Client: The site on muscle-specific protein 20 from Thoracicalcarea mixes greasy side chains with charged ones. How can a binder cover the first without stranding the second away from water?

Target: MRRTFEIGPKAGHRDPALELEIQRWIEAVTCETWPSDAEYGAVLRDGQVLCRLMNKLSPGAIKKINTSGAAFKFVENINNVQQAMKKYGVPDLDLFQTPDLFEKKDIPAVTNAIYALGRQTYHHPEWKGPWLEPKPGEE

Starting minibinder: NSGLTYEQQKQRLMAQFMVAFKTKFKSPEEKEAYLERLGDEYMEVMEDEAAVAAGLPPPSALRAAAAQ

The predicted pose of the binder on its target:
Amino acid sequence: MRRTFEIGPKAGHRDPALELEIQRWIEAVTCETWPSDAEYGAVLRDGQVLCRLMNKLSPGAIKKINTSGAAFKFVENINNVQQAMKKYGVPDLDLFQTPDLFEKKDIPAVTNAIYALGRQTYHHPEWKGPWLEPKPGEE
Amino acid sequence: NSGLTYEQQKQRLMAQFMVAFKTKFKSPEEKEAYLERLGDEYMEVMEDEAAVAAGLPPPSALRAAAAQ
Repeated sequence: MRRTFEIGPKAGHRDPALELEIQRWIEAVTCETWPSDAEYGAVLRDGQVLCRLMNKLSPGAIKKINTSGAAFKFVENINNVQQAMKKYGVPDLDLFQTPDLFEKKDIPAVTNAIYALGRQTYHHPEWKGPWLEPKPGEE
Repeated sequence: NSGLTYEQQKQRLMAQFMVAFKTKFKSPEEKEAYLERLGDEYMEVMEDEAAVAAGLPPPSALRAAAAQ
């Protein structure tokens, strides 16, 4: 039986199995495949993948996705993701902070926020899948 | 930077980003220039922090010494 602690922002530990589940869900939603040798946090770091995820879940959620440029462009992407997640219904307590991702200061917090986003899609009747599987004991 | 840790410097710059993203500037060009300067400063702090964590001198200090 696979049981994990609820790994919220305060837990601070990476969970590779959850990261892989998150990756597979994101790839399925965006219809993209991550580079085979890419590190999880590095793929997410510039906010581009998460912006595309949000626009799939809620068309038009993020009007501009920065694909290159100075550091502030990617910080802007991440900020827009946070705003879009909040608007989609992710509780403030579950959101990550921009340095958690951009500085890789707390990748588990980023993962838990994306998990909470996946839970939120079940409350959006317009969303027809794919869905992120609930953790053991949730339904 | 006197009396501020790298973490405090990054926190201050991140707060300035968040305010600037929501602030109306006189022009889009002024906004981009301001954000670019903040971004350059932020990257310098990150580079200095990484160097010191690796036991190396901060690159910004080396640039300052070379400019004398």

Consultant: It begins with two helices against the site. All structures and binding effects here are computed, not measured.

Client: Binder Lys10 forms a salt bridge with target Glu103, and Met43 touches target Ala71 and Phe102. Is binding better or worse with histidine in place of Lys10 and leucine in place of Met43?

Consultant: Far worse, by prediction, with no reliable pose. Shorter, mostly neutral histidine probably cannot keep the bridge, though leucine may contribute.

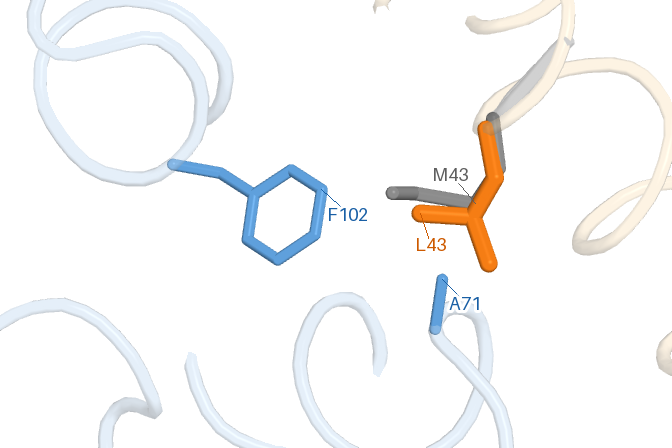
Leucine in place of Met43, overlaid on the earlier pose, with old side chain gray, new orange, and target Ala71 and Phe102 blue. Dashes in these pictures mark polar contacts in a single prediction; the discussion ignores those that don't recur across predictions.

Client: Leu35 touches target Phe72, while Tyr42 touches target Phe102 and hydrogen-bonds to Glu103. Do phenylalanine in place of Leu35 and lysine in place of Tyr42 improve binding, or are they a liability?

Consultant: A large predicted liability. No convincing complex forms, perhaps through crowding at 35 or buried charge at 42.

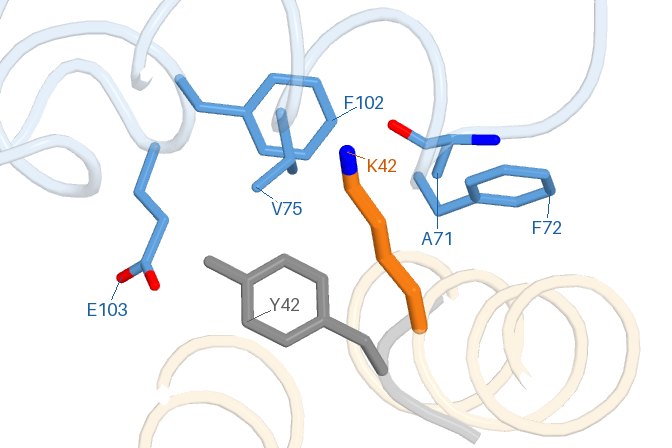
Lysine in place of Tyr42, overlaid on the earlier pose near target Phe102 and Glu103.

Client: Glu36 also touches target Phe72. Would arginine there, methionine in place of Leu35 and leucine in place of Tyr42 strengthen the grip?

Consultant: Yes, the modelled grip strengthens, making this the running best. Met35 and Arg36 meet Phe72; Leu42 keeps Phe102 but loses Glu103. Binder Glu32 also loses its salt bridge to target Lys73, so the contacts don't readily explain the gain.

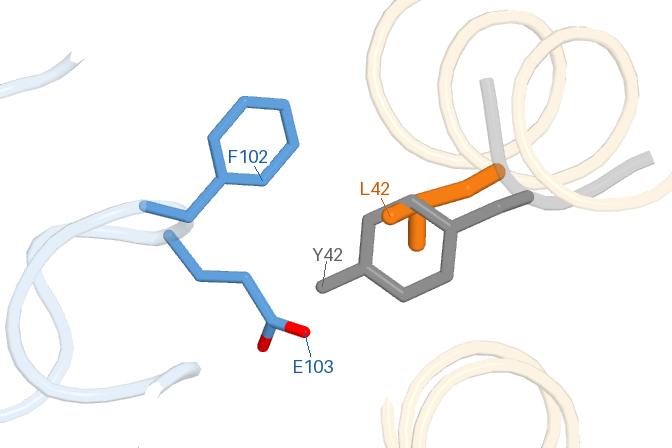
Leucine in place of Tyr42, near target Phe102 and Glu103.

Client: Met35 now touches target Phe72, and Met46 target Phe102 and Glu103. Better or worse with tyrosine and arginine in their respective places?

Consultant: Far worse in the prediction, with no dependable pose. Tyrosine may be too bulky, or arginine too polar beside Phe102.

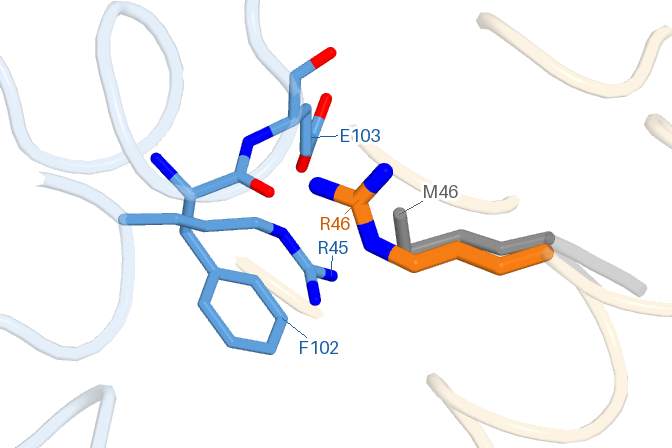
Arginine in place of Met46, overlaid on the earlier pose near target Arg45, Phe102 and Glu103.

Client: Gln11 grazes target Lys105, Phe17 covers target Phe72 and Val75, and Phe21 target Val75, Glu76 and Asn79. Do methionine at 11, isoleucine at 17 and aspartate at 21 help or hurt?

Consultant: They hurt predicted binding greatly. Met11 grazes Lys105, Ile17 hardly reaches Val75, and Asp21 sits near Glu76. Lost packing and repulsion between acids are likely causes.

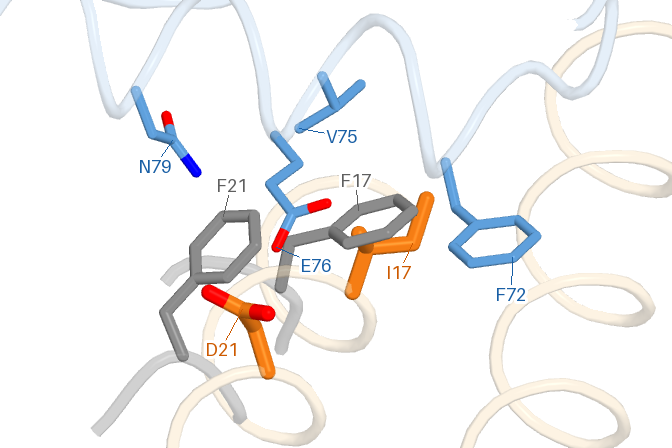
Aspartate in place of Phe21 and isoleucine in place of Phe17, near target Phe72, Val75 and Glu76.

Client: Lys10 rests against target Glu103, and Asp40 brushes target Ala70. Would arginine in place of Lys10 and isoleucine in place of Asp40 tighten the grip?

Consultant: No, the computed grip weakens sharply, leaving placement uncertain. Arginine keeps the charge, so its shape or the isoleucine may be responsible.

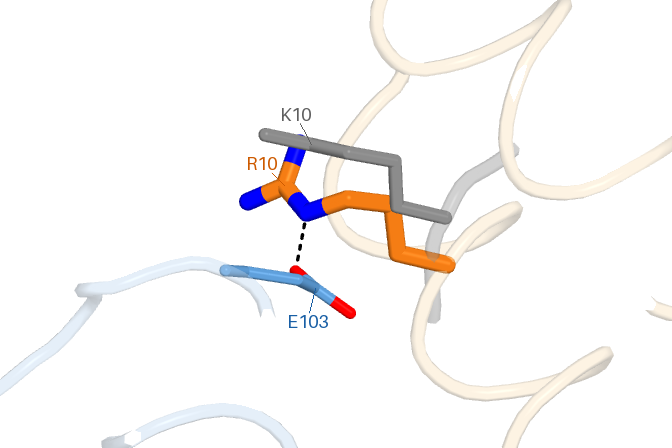
Arginine in place of Lys10, near target Glu103.

Client: Better or worse with tyrosine in place of both Phe21, on target Val75, Glu76 and Asn79, and Asp40, beside target Ala70?

Consultant: Far worse, as modelled, without a settled pose. Burying a hydroxyl at 21 or fitting a ring at 40 could be costly.

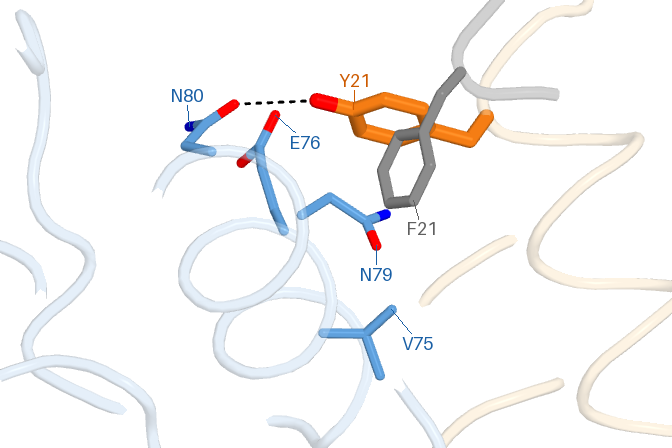
Tyrosine in place of Phe21, near target Val75, Glu76 and Asn79.

Client: Glu7 pairs with target Lys105 but lies near target Glu103, which binder Lys10 touches. Are glutamine in place of Glu7 and asparagine in place of Lys10 an improvement or a liability?

Consultant: A large predicted liability. Gln7 makes no lasting contact, while Asn10 hydrogen-bonds to Glu103. That bond apparently cannot substitute for complementary charges.

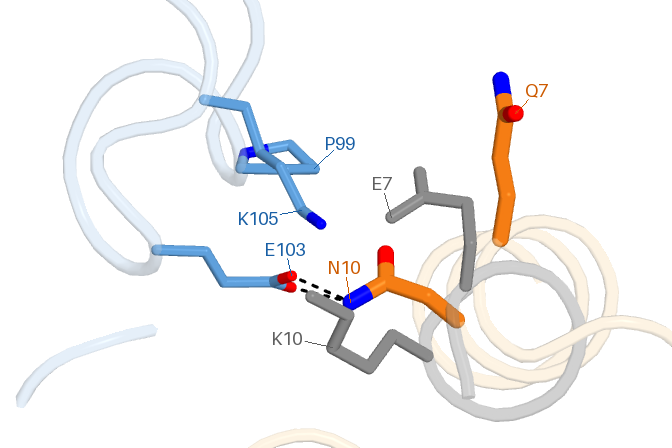
Asparagine in place of Lys10 and glutamine in place of Glu7, near target Glu103 and Lys105.

Client: Gly39 skims target Ala71 and Phe72, and Leu42 touches target Phe102. Would glutamine in place of Gly39, with tyrosine restored at 42, strengthen binding?

Consultant: No, predicted binding is much weaker, with no trustworthy pose. The starting design accommodates Tyr42, so I suspect glutamine crowds the space glycine leaves.

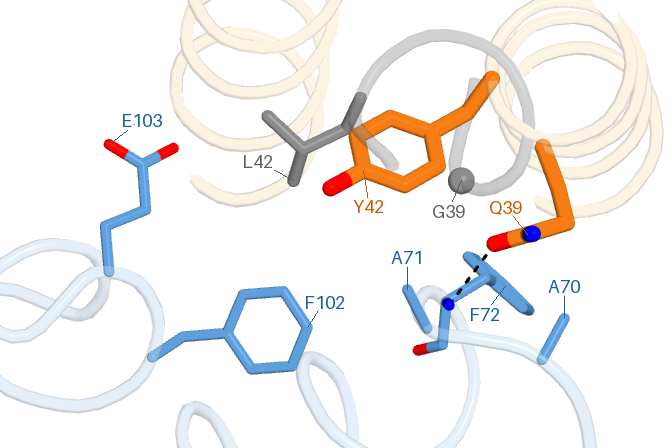
Glutamine in place of Gly39 and tyrosine in place of Leu42, near target Ala71, Phe72 and Phe102.

Client: Gln16 and Ala20 lack steady contacts, while Met35 touches target Phe72. Better or worse with methionine at 16, glycine at 20 and leucine at 35?

Consultant: Worse, by prediction. Of the three, only Leu35 touches the target, still at Phe72, and binder Met18 loses target Thr98. Glycine may loosen the first helix.

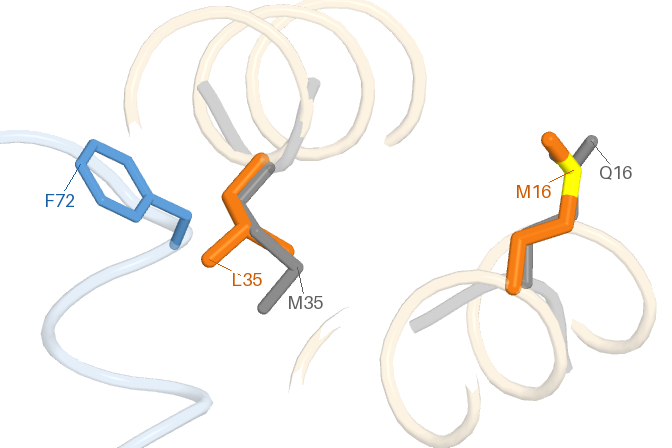
Leucine in place of Met35 and methionine in place of Gln16, with target Phe72.

Client: Phe17 and Glu32 touch target Phe72, and Phe17 and Phe21 share target Val75. Do alanine in place of Phe17 and tyrosines at 21 and 32 help or hurt?

Consultant: They hurt badly in the model, and no clear pose emerges. Alanine probably leaves a hollow, though either tyrosine could also interfere.

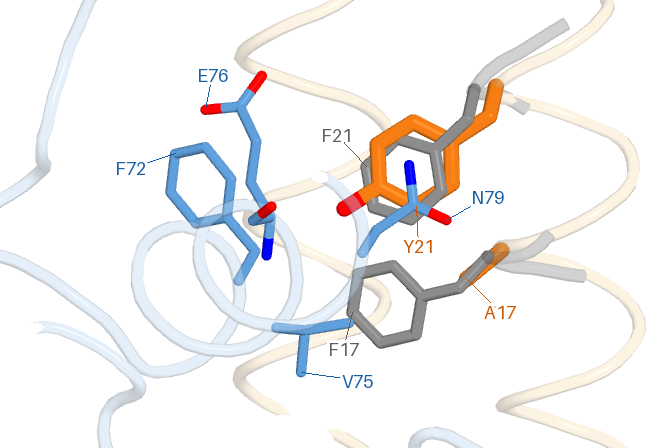
Tyrosine in place of Phe21 and alanine in place of Phe17, overlaid on the earlier pose near target Phe72 and Val75.

Client: Lys10, Met18 and Arg36 touch target Glu103, Thr98 and Phe72, respectively. Would tyrosine at 10, asparagine at 18 and isoleucine at 36 strengthen the hold?

Consultant: No, the expected hold is far weaker, its geometry unresolved. Losing two positive charges and methionine's greasy reach could each matter.

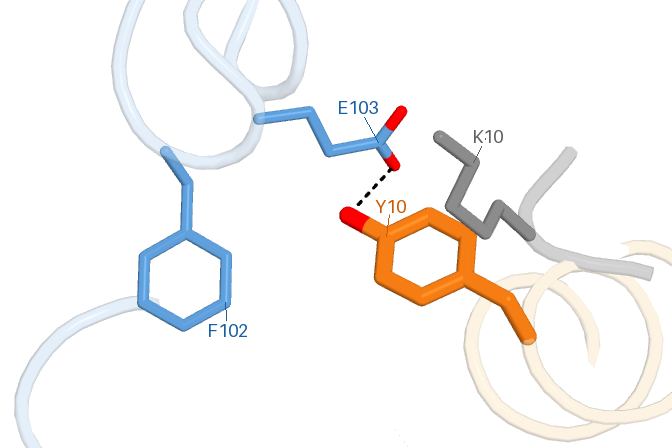
Tyrosine in place of Lys10, near target Phe102 and Glu103.

Client: Met35 and Arg36 share target Phe72, and Met46 spans target Phe102 and Glu103. Better or worse with leucine in place of both methionines and glutamate in place of Arg36?

Consultant: Far worse, as computed. Leu35 and Glu36 keep Phe72, but Leu46 only brushes target Arg45 and Phe102, suggesting insufficient reach. Glutamate may contribute too.

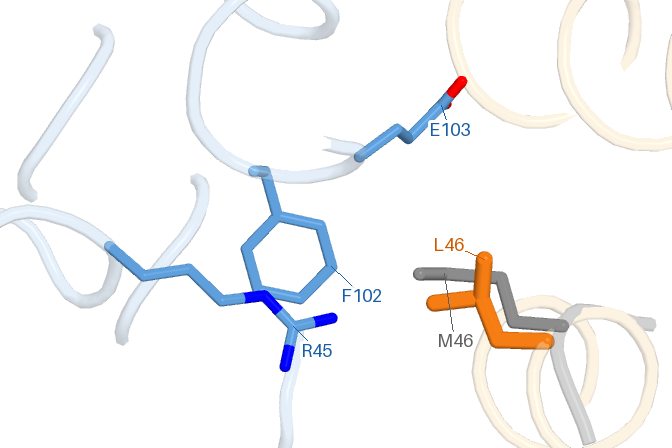
Leucine in place of Met46, near target Arg45, Phe102 and Glu103.

Client: Gln11 grazes target Lys105, Met35 touches target Phe72, and Leu62 has no steady contact. Do lysines at 11 and 62, with leucine at 35, improve binding?

Consultant: They are a predicted liability. Leu35 keeps Phe72, neither lysine engages, and binder Met18 loses target Thr98. Lys105 might repel Lys11.

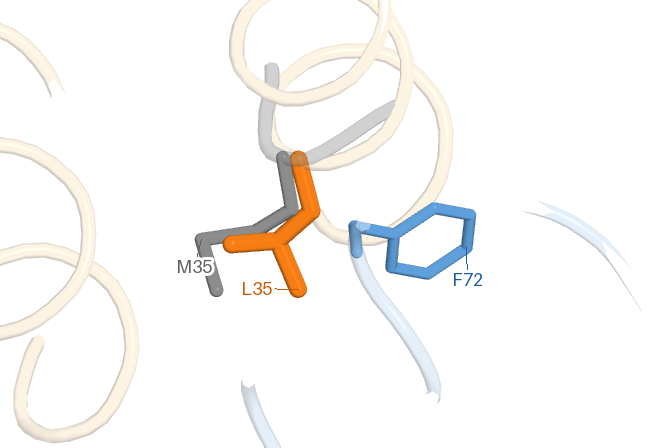
Leucine in place of Met35, beside target Phe72.

Client: Met14 lies on target Thr98 and Pro99, and Glu32 and Arg36 on target Phe72. Would asparagine at 14, valine at 32 and isoleucine at 36 strengthen the grip?

Consultant: No, the modelled grip weakens greatly, with no credible pose. Asparagine likely suits that nonpolar contact poorly, and beta-branched valine and isoleucine may destabilize the second helix.

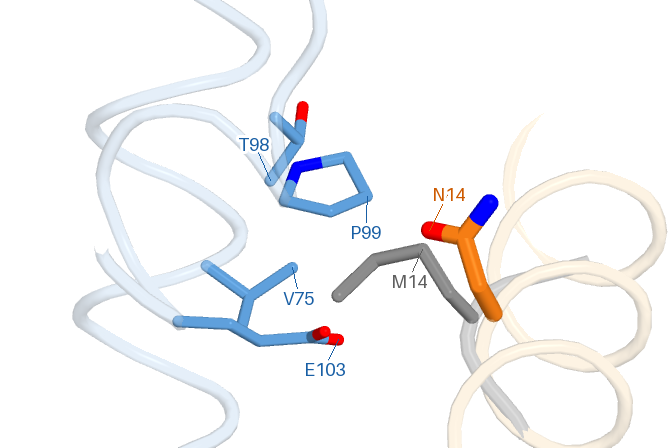
Asparagine in place of Met14, overlaid on the earlier pose near target Thr98 and Pro99.

Client: Thr5 and Pro59 lack steady contacts, while Arg36 touches target Phe72. Better or worse with serine at 5, lysine at 59 and glutamate in place of Arg36?

Consultant: Far worse, by prediction, although Glu36 keeps Phe72 and binder Glu32 regains target Lys73. Ser5 and Lys59 stay unengaged, so the charge reversal is suspect, but the contacts don't show why.

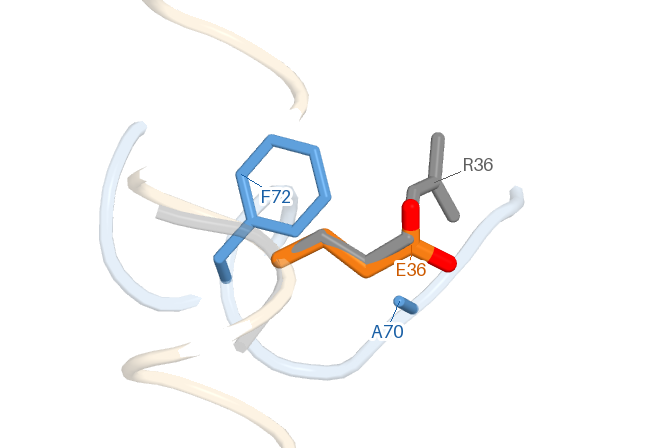
Glutamate in place of Arg36, near target Ala70 and Phe72.

Client: Phe17 touches target Phe72 and Val75, and Met35 shares Phe72. Do methionine in place of Phe17 and leucine in place of Met35 help or hurt?

Consultant: They improve predicted binding greatly, giving a new running best. Both touch Phe72. Binder Met14 gains target Val75, and Met18 takes over target Asn79 from Phe21. Flexible methionine may let the helix settle, though neither replacement is tested alone.

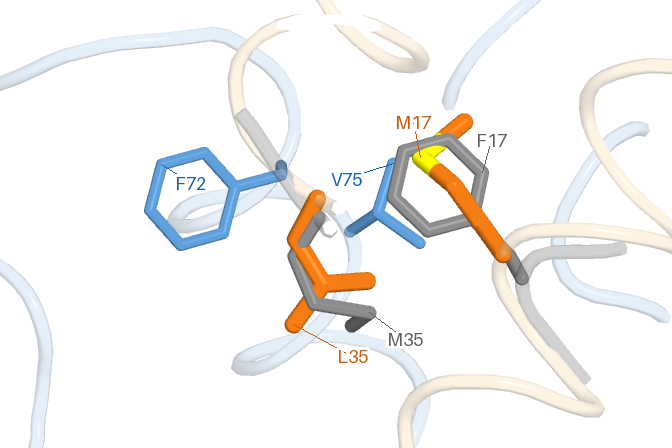
Methionine in place of Phe17 and leucine in place of Met35, near target Phe72 and Val75.

Client: Which design is best overall?

Consultant: That one, predicted to bind far better than the start. It carries Met17, Arg36 and Leu42, with the original Leu35 restored: NSGLTYEQQKQRLMAQMMVAFKTKFKSPEEKEAYLRRLGDELMEVMEDEAAVAAGLPPPSALRAAAAQ

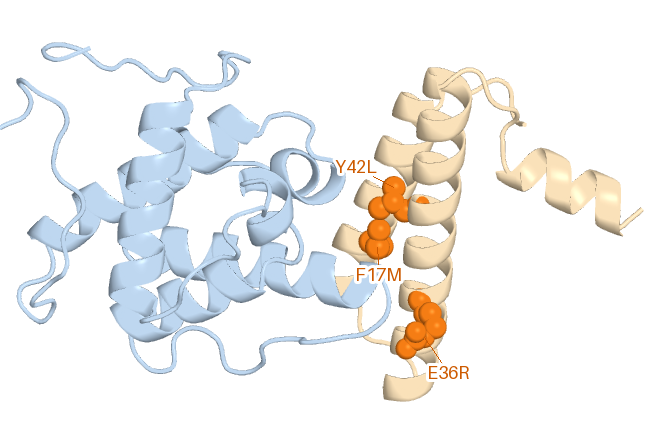
The final complex, with target pale blue, binder pale orange and side chains differing from the start as orange spheres.

Client: What does this target want from a binder?

Consultant: The predictions favor a nonpolar core with complementary charges alongside. Surround target Phe72 with binder Met17, Phe21, Leu35 and the long side chains of Glu32 and Arg36. Cover target Val75, Asn79, Thr98 and Pro99 with Met14 and Met18, and target Phe102 with Leu42 and Met43. Keep Met46 reaching target Glu103, Lys10 paired with that acid, and Glu7 paired with target Lys105.

They disfavor neutralizing binder positions 7 and 10, short polar residues at 14 or 18, acids at 21 or 36, tyrosine at 21, and bulk at 39. Each warning is an inference, since every variant combines replacements.